Engineer: The target is the group-specific protein from the Bacillus cereus group: MYQLEYRLRDETPIYHFKQMEIGQIFAHRTTNHHILDGKTYTSISVAVEDDLFVIYVDPSYTSLPNEIYTYKTPHVELHLESPFSSILIDTIDCVNFTNLQMYMGTDYFNWKEKTYTVKDSVVDVGRGVYMLIIDETM

The starting nanobody, numbered sequentially along its chain, is: EVQLVESGGGLVQPGGSLRLSCTASGMLFGVIRMGWYRQAPGNQRELAATILASGTTDYADSVKGRFTISRDKNTVYLQMNSLKPEDTAVYYCHLVRRRGRSDTKDYWGQGTQVTVSS

Predicted complex (target, then binder):
Amino acid sequence: MYQLEYRLRDETPIYHFKQMEIGQIFAHRTTNHHILDGKTYTSISVAVEDDLFVIYVDPSYTSLPNEIYTYKTPHVELHLESPFSSILIDTIDCVNFTNLQMYMGTDYFNWKEKTYTVKDSVVDVGRGVYMLIIDETM
Amino acid sequence: EVQLVESGGGLVQPGGSLRLSCTASGMLFGVIRMGWYRQAPGNQRELAATILASGTTDYADSVKGRFTISRDKNTVYLQMNSLKPEDTAVYYCHLVRRRGRSDTKDYWGQGTQVTVSS
């Protein structure tokens, strides 16, 4: 188990997680946008300080989903981007965070015989979910 | 794709007021800055007001004290008071989002005309 800390540019710590699996830490460190306690942030950089993993963030605005469902196991939500909306089309129930991190940080992936391009990513800590914003590959 | 729709422009007498609105369509991800630029005929587009996701605001000297920018979710407002003929321009909504550590993307509205004339 490892520790993960979110910081603003000026080094102000805003969130600290005392026990995370390494796969979950990597999933967070490869995710672009972070919803922490109803507030939204966007990654600037990542660092390691001895046994502490750090994510530097700026405040940002990300539209919060209306859904309040909380997952018990590692899940990825697939959100298809269209010109005027984003539609949840599927979820991936991962075996563990090592498996989940395979989806985070990738540019392309195959799912149910279709290939998708990853346009963006969001972690919603309150729902325990990792979201991929995807588009159909041309 | 984010689309910006402005409203609230029009014709107003000197000393009057207008309130511009700009709404971003769709789900937004990683918006770090919204703002208003303006362009008078024959001039370059110039920044009038900006608001960061933190709520911090900044203004061009020419509008400071007269214009107020604010944001509510996907909508940014520009309250324009004590309008002068020099404020006549097309006003463009501007949105900047971050899509990665070093990748940003700018979005622009189609513009709304503000004319200050007697």

Analyst: All structures and binding effects here come from computer modelling, not measurement.

Engineer: What does changing the binder's aspartate 103 to glycine do?

Analyst: It is computed to be highly favorable, and this design becomes the current lead. Neither residue at this CDR3 position holds a steady contact. Elsewhere, the binder's Arg71 gains packing against target Tyr61, and its Arg98 a backbone hydrogen bond to target Thr42. Glycine's flexibility may help the loop settle.

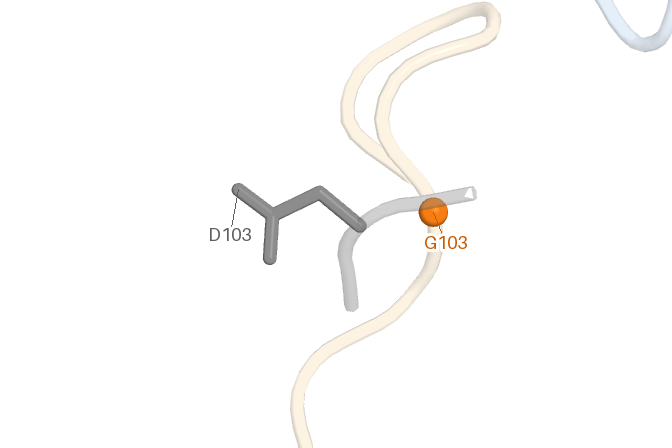
Aspartate 103 to glycine, with no target residue near enough to draw; close-ups show old side chains gray, new ones orange and target residues blue. Throughout, dashed lines are the polar contacts of just the one model drawn; the text goes by what most predictions agree on, which may be fewer bonds.

Engineer: And valine 31 to methionine, in CDR1?

Analyst: That design is far less likely to bind, by the model. Methionine keeps valine's backbone hydrogen bond with target Tyr61 and adds packing against Tyr61, Thr62 and Ser63. However, the binder's Leu28 leaves Tyr61 and its Gly30 loses a bond to Thr62, so the longer side chain may displace its neighbors.

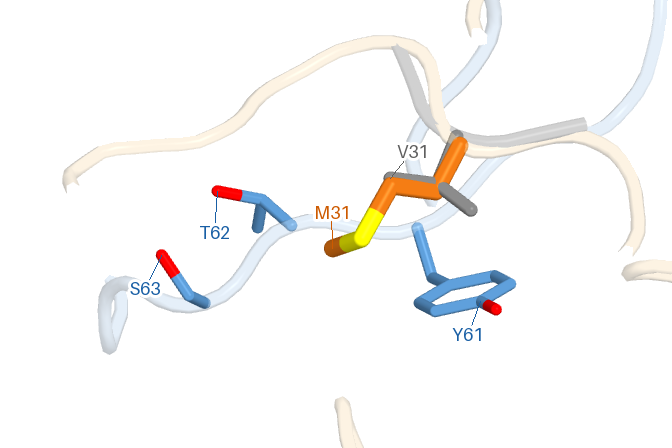
Valine 31 to methionine, beside target Tyr61, Thr62 and Ser63.

Engineer: What about lysine 105 to glutamate?

Analyst: The substitution is computed to be unfavorable. Neither side chain steadily touches the target, but CDR3 rearranges: its Arg97 and Arg99 form salt bridges with target Glu81, while Arg97 gives up target Asp120. The charge reversal seems to act indirectly.

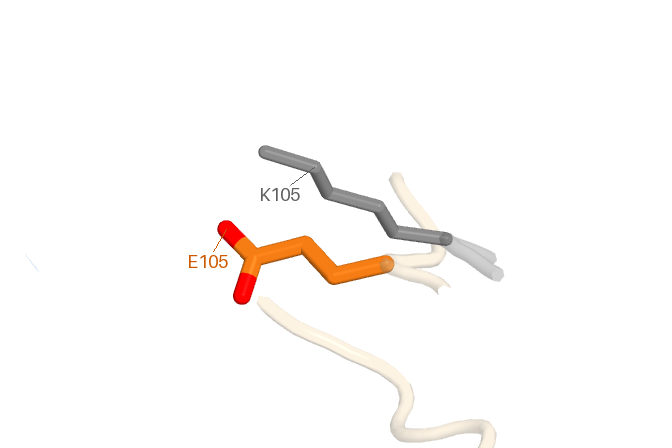
Lysine 105 to glutamate, with no target residue close enough to show.

Engineer: Suppose we combine phenylalanine 29 to isoleucine with valine 31 to isoleucine.

Analyst: The pair is computed to be favorable, and both carry forward in the current lead. Ile29 keeps phenylalanine's packing on target His33, Thr62 and Ile133, trading Val122 for Leu64. Ile31 retains the backbone bond with target Tyr61 and now packs against it too. Branched hydrophobic side chains plausibly fit well here, though neither substitution can take the credit alone.

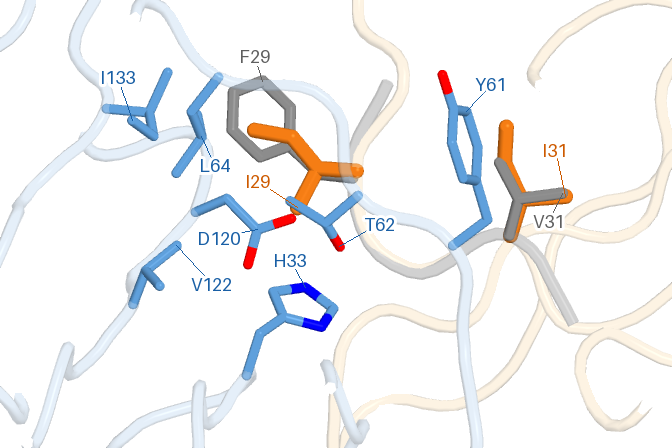
Phenylalanine 29 and valine 31, each to isoleucine, with target His33, Tyr61, Thr62, Leu64, Val122 and Ile133.

Engineer: How does arginine 98 to methionine fare?

Analyst: By the model, it is much less likely to bind. Arginine lies against target Thr42 and Ile44 and hydrogen bonds to the Ser43 backbone, despite the like charge of target Arg9 nearby. Methionine keeps only the packing, and the binder's Gly100 loses its bond to Thr42. Arginine's polar tip may help position the loop.

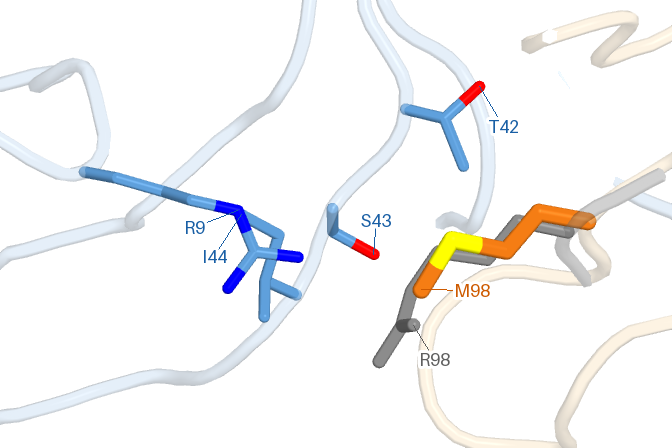
Arginine 98 to methionine, near target Arg9, Thr42, Ser43 and Ile44.

Engineer: And arginine 101 to asparagine?

Analyst: This is computed to be strongly unfavorable. Arginine stretches along the target strand from Ser43 to Val46, whereas asparagine only grazes target Asn32. The shorter side chain probably cannot cover that surface.

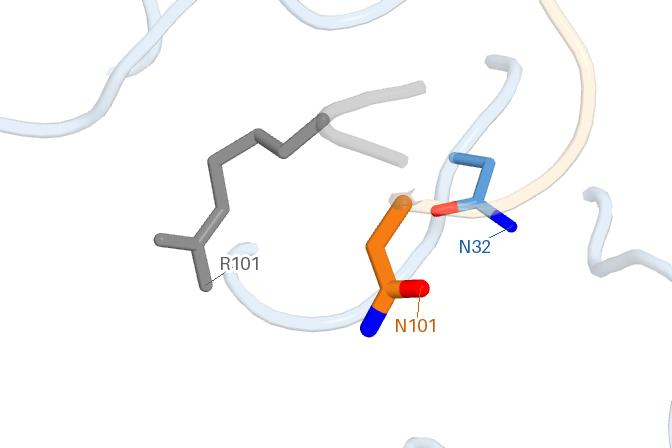
Arginine 101 to asparagine near target Asn32, with the old binder laid onto the new pose.

Engineer: What if leucine 28 to isoleucine accompanies arginine 101 to isoleucine?

Analyst: The design is far less likely to bind, by the model, which cannot place it with confidence. In the current lead, Leu28 rests on target Tyr61 and pairs backbones with Ser63, while Arg101 covers the strand. Either substitution could be responsible.

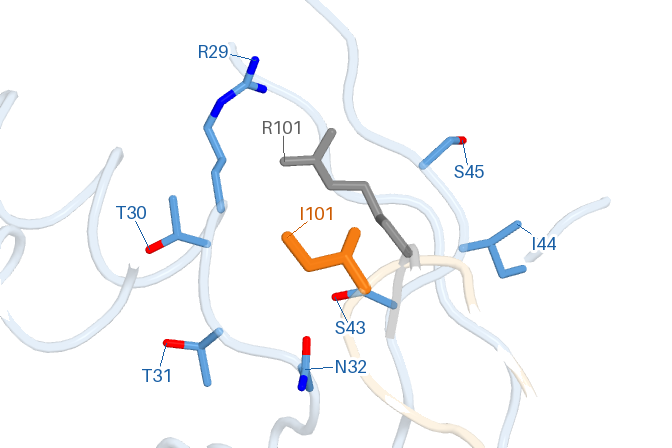
Arginine 101 to isoleucine, laid onto the earlier design's pose near target Asn32, Ser43, Ile44 and Ser45.

Engineer: Then leucine 28 to aspartate, by itself?

Analyst: It is computed to be very unfavorable, with no reliable binding arrangement. A short, charged side chain is presumably a poor replacement for leucine's hydrophobic contact with target Tyr61.

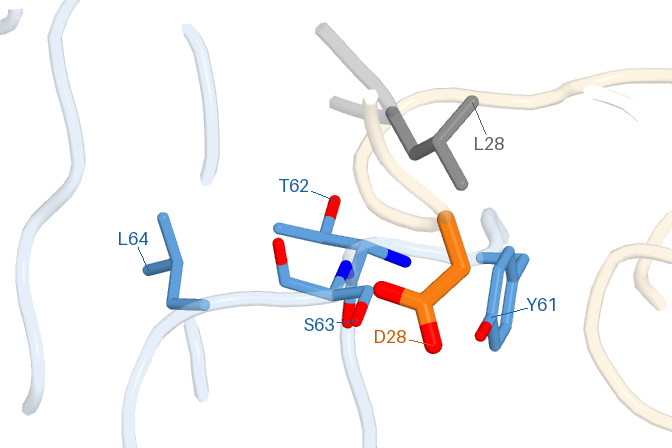
Leucine 28 to aspartate, laid onto the earlier design's pose beside target Tyr61 through Leu64.

Engineer: How about arginine 98 to leucine with arginine 99 to threonine?

Analyst: Together they make binding much less likely, by the model. Leu98 keeps target Thr42 but loses Ile44 and the Ser43 bond. Arg99 hydrogen bonds to the backbone of target Val118 and Lys119, whereas threonine merely brushes Asn32. Both replacements may lack reach, but their effects cannot be separated.

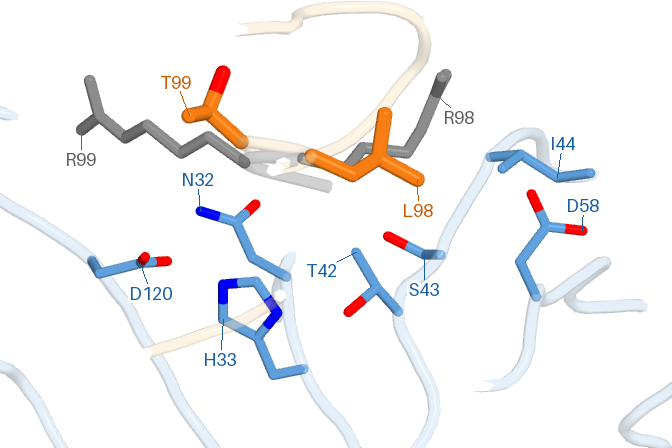
Arginine 98 to leucine and arginine 99 to threonine, with target Asn32, Thr42, Ser43, Ile44 and Asp120.

Engineer: What happens with glycine 26 to lysine?

Analyst: The computed effect is highly unfavorable, and the binder's placement becomes uncertain. Glycine only skims target Pro83, so lost contacts explain little. Lysine might crowd that target loop or restrict the bend entering CDR1.

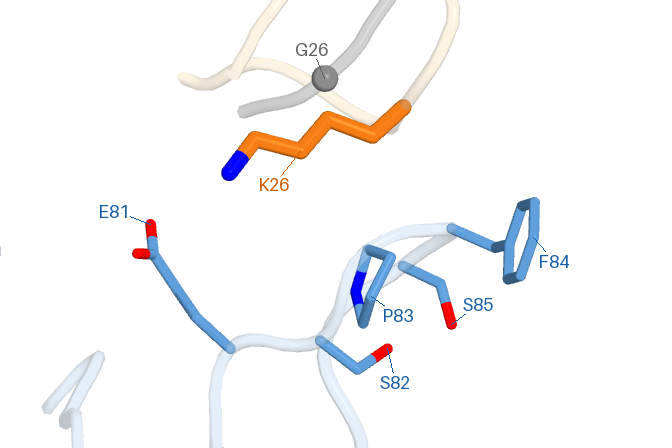
Glycine 26 to lysine, beside target Glu81 through Ser85.

Engineer: And arginine 99 to lysine?

Analyst: Binding is less likely, by the model. Lysine preserves the charge but holds no steady contact, losing the bonds to target Val118 and Lys119. The binder's Arg101 also slips off target Ser45 and Val46. Charge alone apparently does not replace arginine's broad hydrogen-bonding tip.

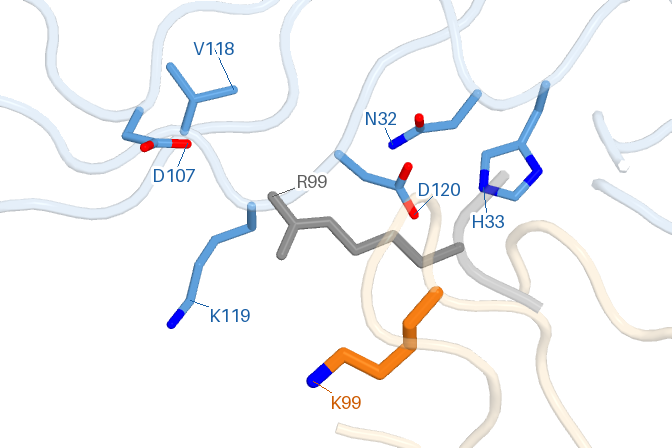
Arginine 99 to lysine, near target Val118, Lys119 and Asp120.

Engineer: What does glycine 30 to asparagine do?

Analyst: It is computed to be strongly unfavorable, leaving no dependable model of the complex. Glycine's backbone bonds to target Tyr61 and Thr62, and such a close approach may leave no room for a side chain.

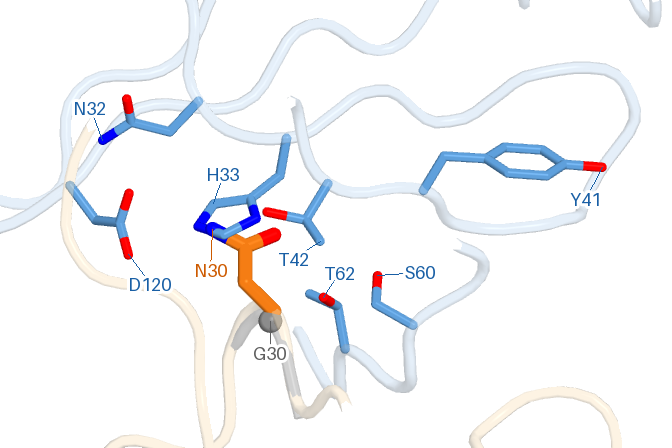
Glycine 30 to asparagine, laid onto the earlier design's pose near target His33, Ser60 and Thr62.

Engineer: How does arginine 98 to tyrosine compare?

Analyst: That design is less likely to bind than the current lead, by the model. Tyrosine packs on target Thr42 and gains a backbone bond to target His33, but loses Ile44 and Ser43. The binder's residues 99 to 101 also shed contacts, suggesting again that Arg98 supports its neighbors.

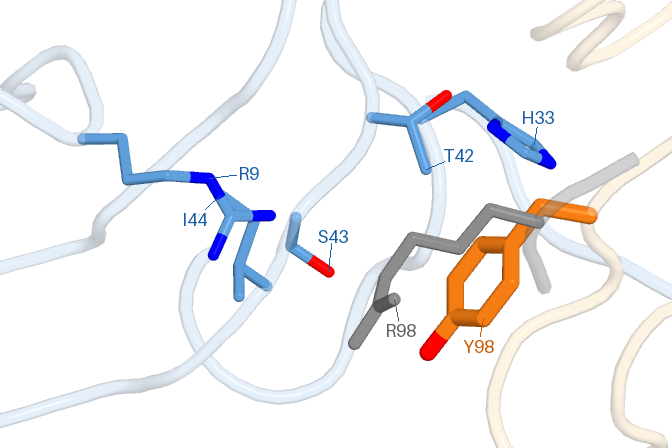
Arginine 98 to tyrosine, with target Arg9, His33, Thr42, Ser43 and Ile44.

Engineer: And isoleucine 31 to threonine?

Analyst: The substitution is computed to be very unfavorable, and the model finds no convincing placement. Threonine is branched like isoleucine, but brings a hydroxyl beside target Tyr61. Taken with the methionine result, this suggests a need for both compact shape and hydrophobicity.

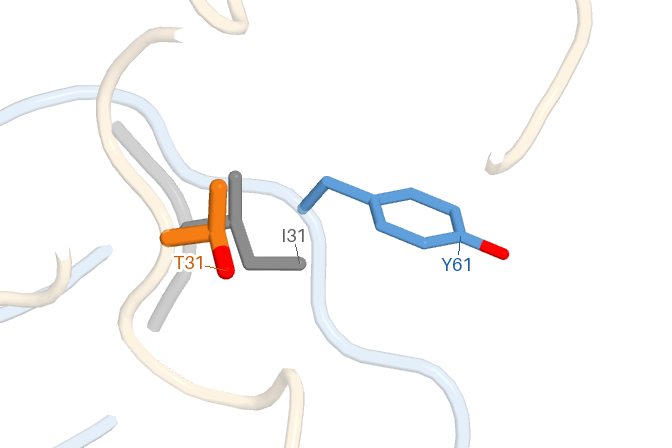
Isoleucine 31 to threonine, laid onto the earlier design's pose beside target Tyr61.

Engineer: What about arginine 99 to tyrosine with lysine 105 to glutamate?

Analyst: The pair is computed to be about neutral, so the current lead stays. Tyr99 exchanges arginine's backbone bonds for a hydrogen bond to target Glu81 and packing on Lys119 and Asp120. Glu105 has no steady contact, and the binder's Arg97 again loses its Asp120 salt bridge. Glu105 was computed to be unfavorable in an earlier background, so tyrosine may be compensating.

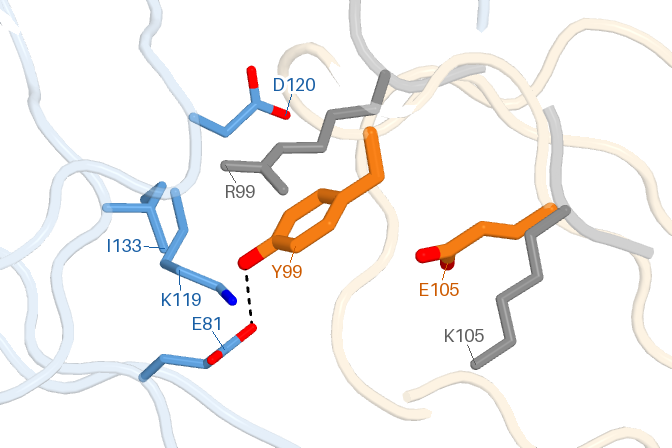
Arginine 99 to tyrosine and lysine 105 to glutamate, with target Glu81, Lys119 and Asp120 and the old binder laid onto the new pose.

Engineer: Suppose arginine 98 to lysine comes with glycine 100 to asparagine.

Analyst: By the model, binding is far less likely. Lys98 keeps target Thr42 and gains a backbone bond to target His33, but loses Ser43 and Ile44. Asn100 rests against target Asn32 and Asp120, dropping glycine's bond to Thr42. The loop seems to shift away from the strand, and either change could cause that.

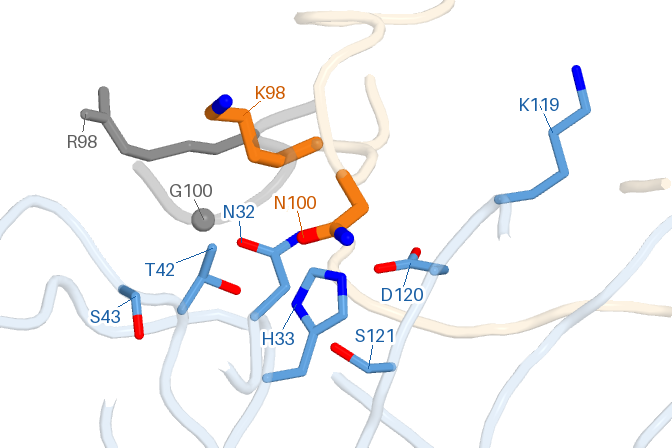
Arginine 98 to lysine and glycine 100 to asparagine, with target Asn32, His33, Thr42, Ser43 and Asp120.

Engineer: And glycine 100 to serine alone?

Analyst: It is computed to be unfavorable. Serine makes only glancing contact with target Asn32 and Ser43, the bond to Thr42 disappears, and the binder's Arg98 loses its Ser43 bond. Even a small side chain may disturb this turn.

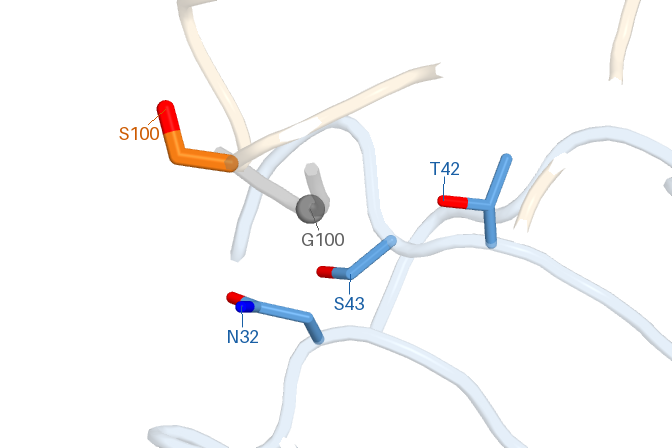
Glycine 100 to serine, near target Asn32, Thr42 and Ser43.

Engineer: What about the binder's arginine 33 to glutamate?

Analyst: This design is more likely to bind, by the model, and becomes the current lead. Neither residue at this CDR1 position steadily touches the target, so the contacts do not explain the gain. The binder's Arg98 even loses its bond to target Ser43, which suggests that bond is dispensable.

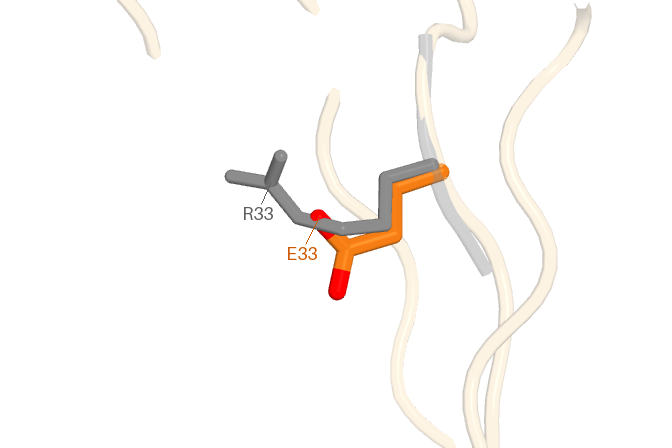
Arginine 33 to glutamate, with no target residue within drawing range.

Engineer: Which design is best overall?

Analyst: That last one, which has a confidently predicted interface and is far more likely to bind than the start, by the model. It carries aspartate 103 to glycine, phenylalanine 29 to isoleucine, valine 31 to isoleucine and arginine 33 to glutamate: EVQLVESGGGLVQPGGSLRLSCTASGMLIGIIEMGWYRQAPGNQRELAATILASGTTDYADSVKGRFTISRDKNTVYLQMNSLKPEDTAVYYCHLVRRRGRSGTKDYWGQGTQVTVSS

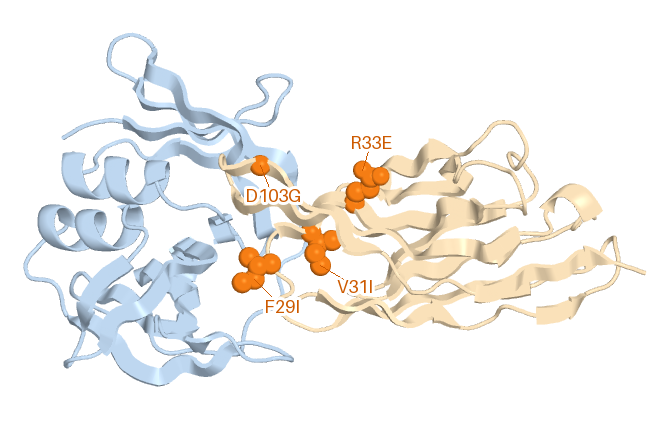
The final complex, with the target pale blue, the binder pale orange and side chains that differ from the start as orange spheres.

Engineer: So what does this target want from a binder?

Analyst: The predictions favor a CDR1 that pairs its backbone with target Tyr61 through Ser63. Hydrophobic Leu28 and Ile31 pack on Tyr61, Ile29 sits among target His33, Thr62, Leu64 and Ile133, and positions 26 and 30 stay glycine.

In CDR3, they favor long arginine side chains around a flexible Gly100. Arg97 pairs with target Asp120, Arg98 lies on Thr42, Arg99 reaches the Val118 and Lys119 backbone, and Arg101 covers Ser43 through Val46. Tyrosine may be tolerated at 99, though it appears only alongside Glu105. Outside the direct contacts, the binder's Gly103 and Glu33 are preferred.

The predictions argue against side chains at binder positions 26, 30 and 100, aspartate at 28, long or polar residues at 31, and replacing Arg98 or Arg101. Even lysine falls short at 99, and extra contacts can be computed as unfavorable when neighboring residues lose theirs.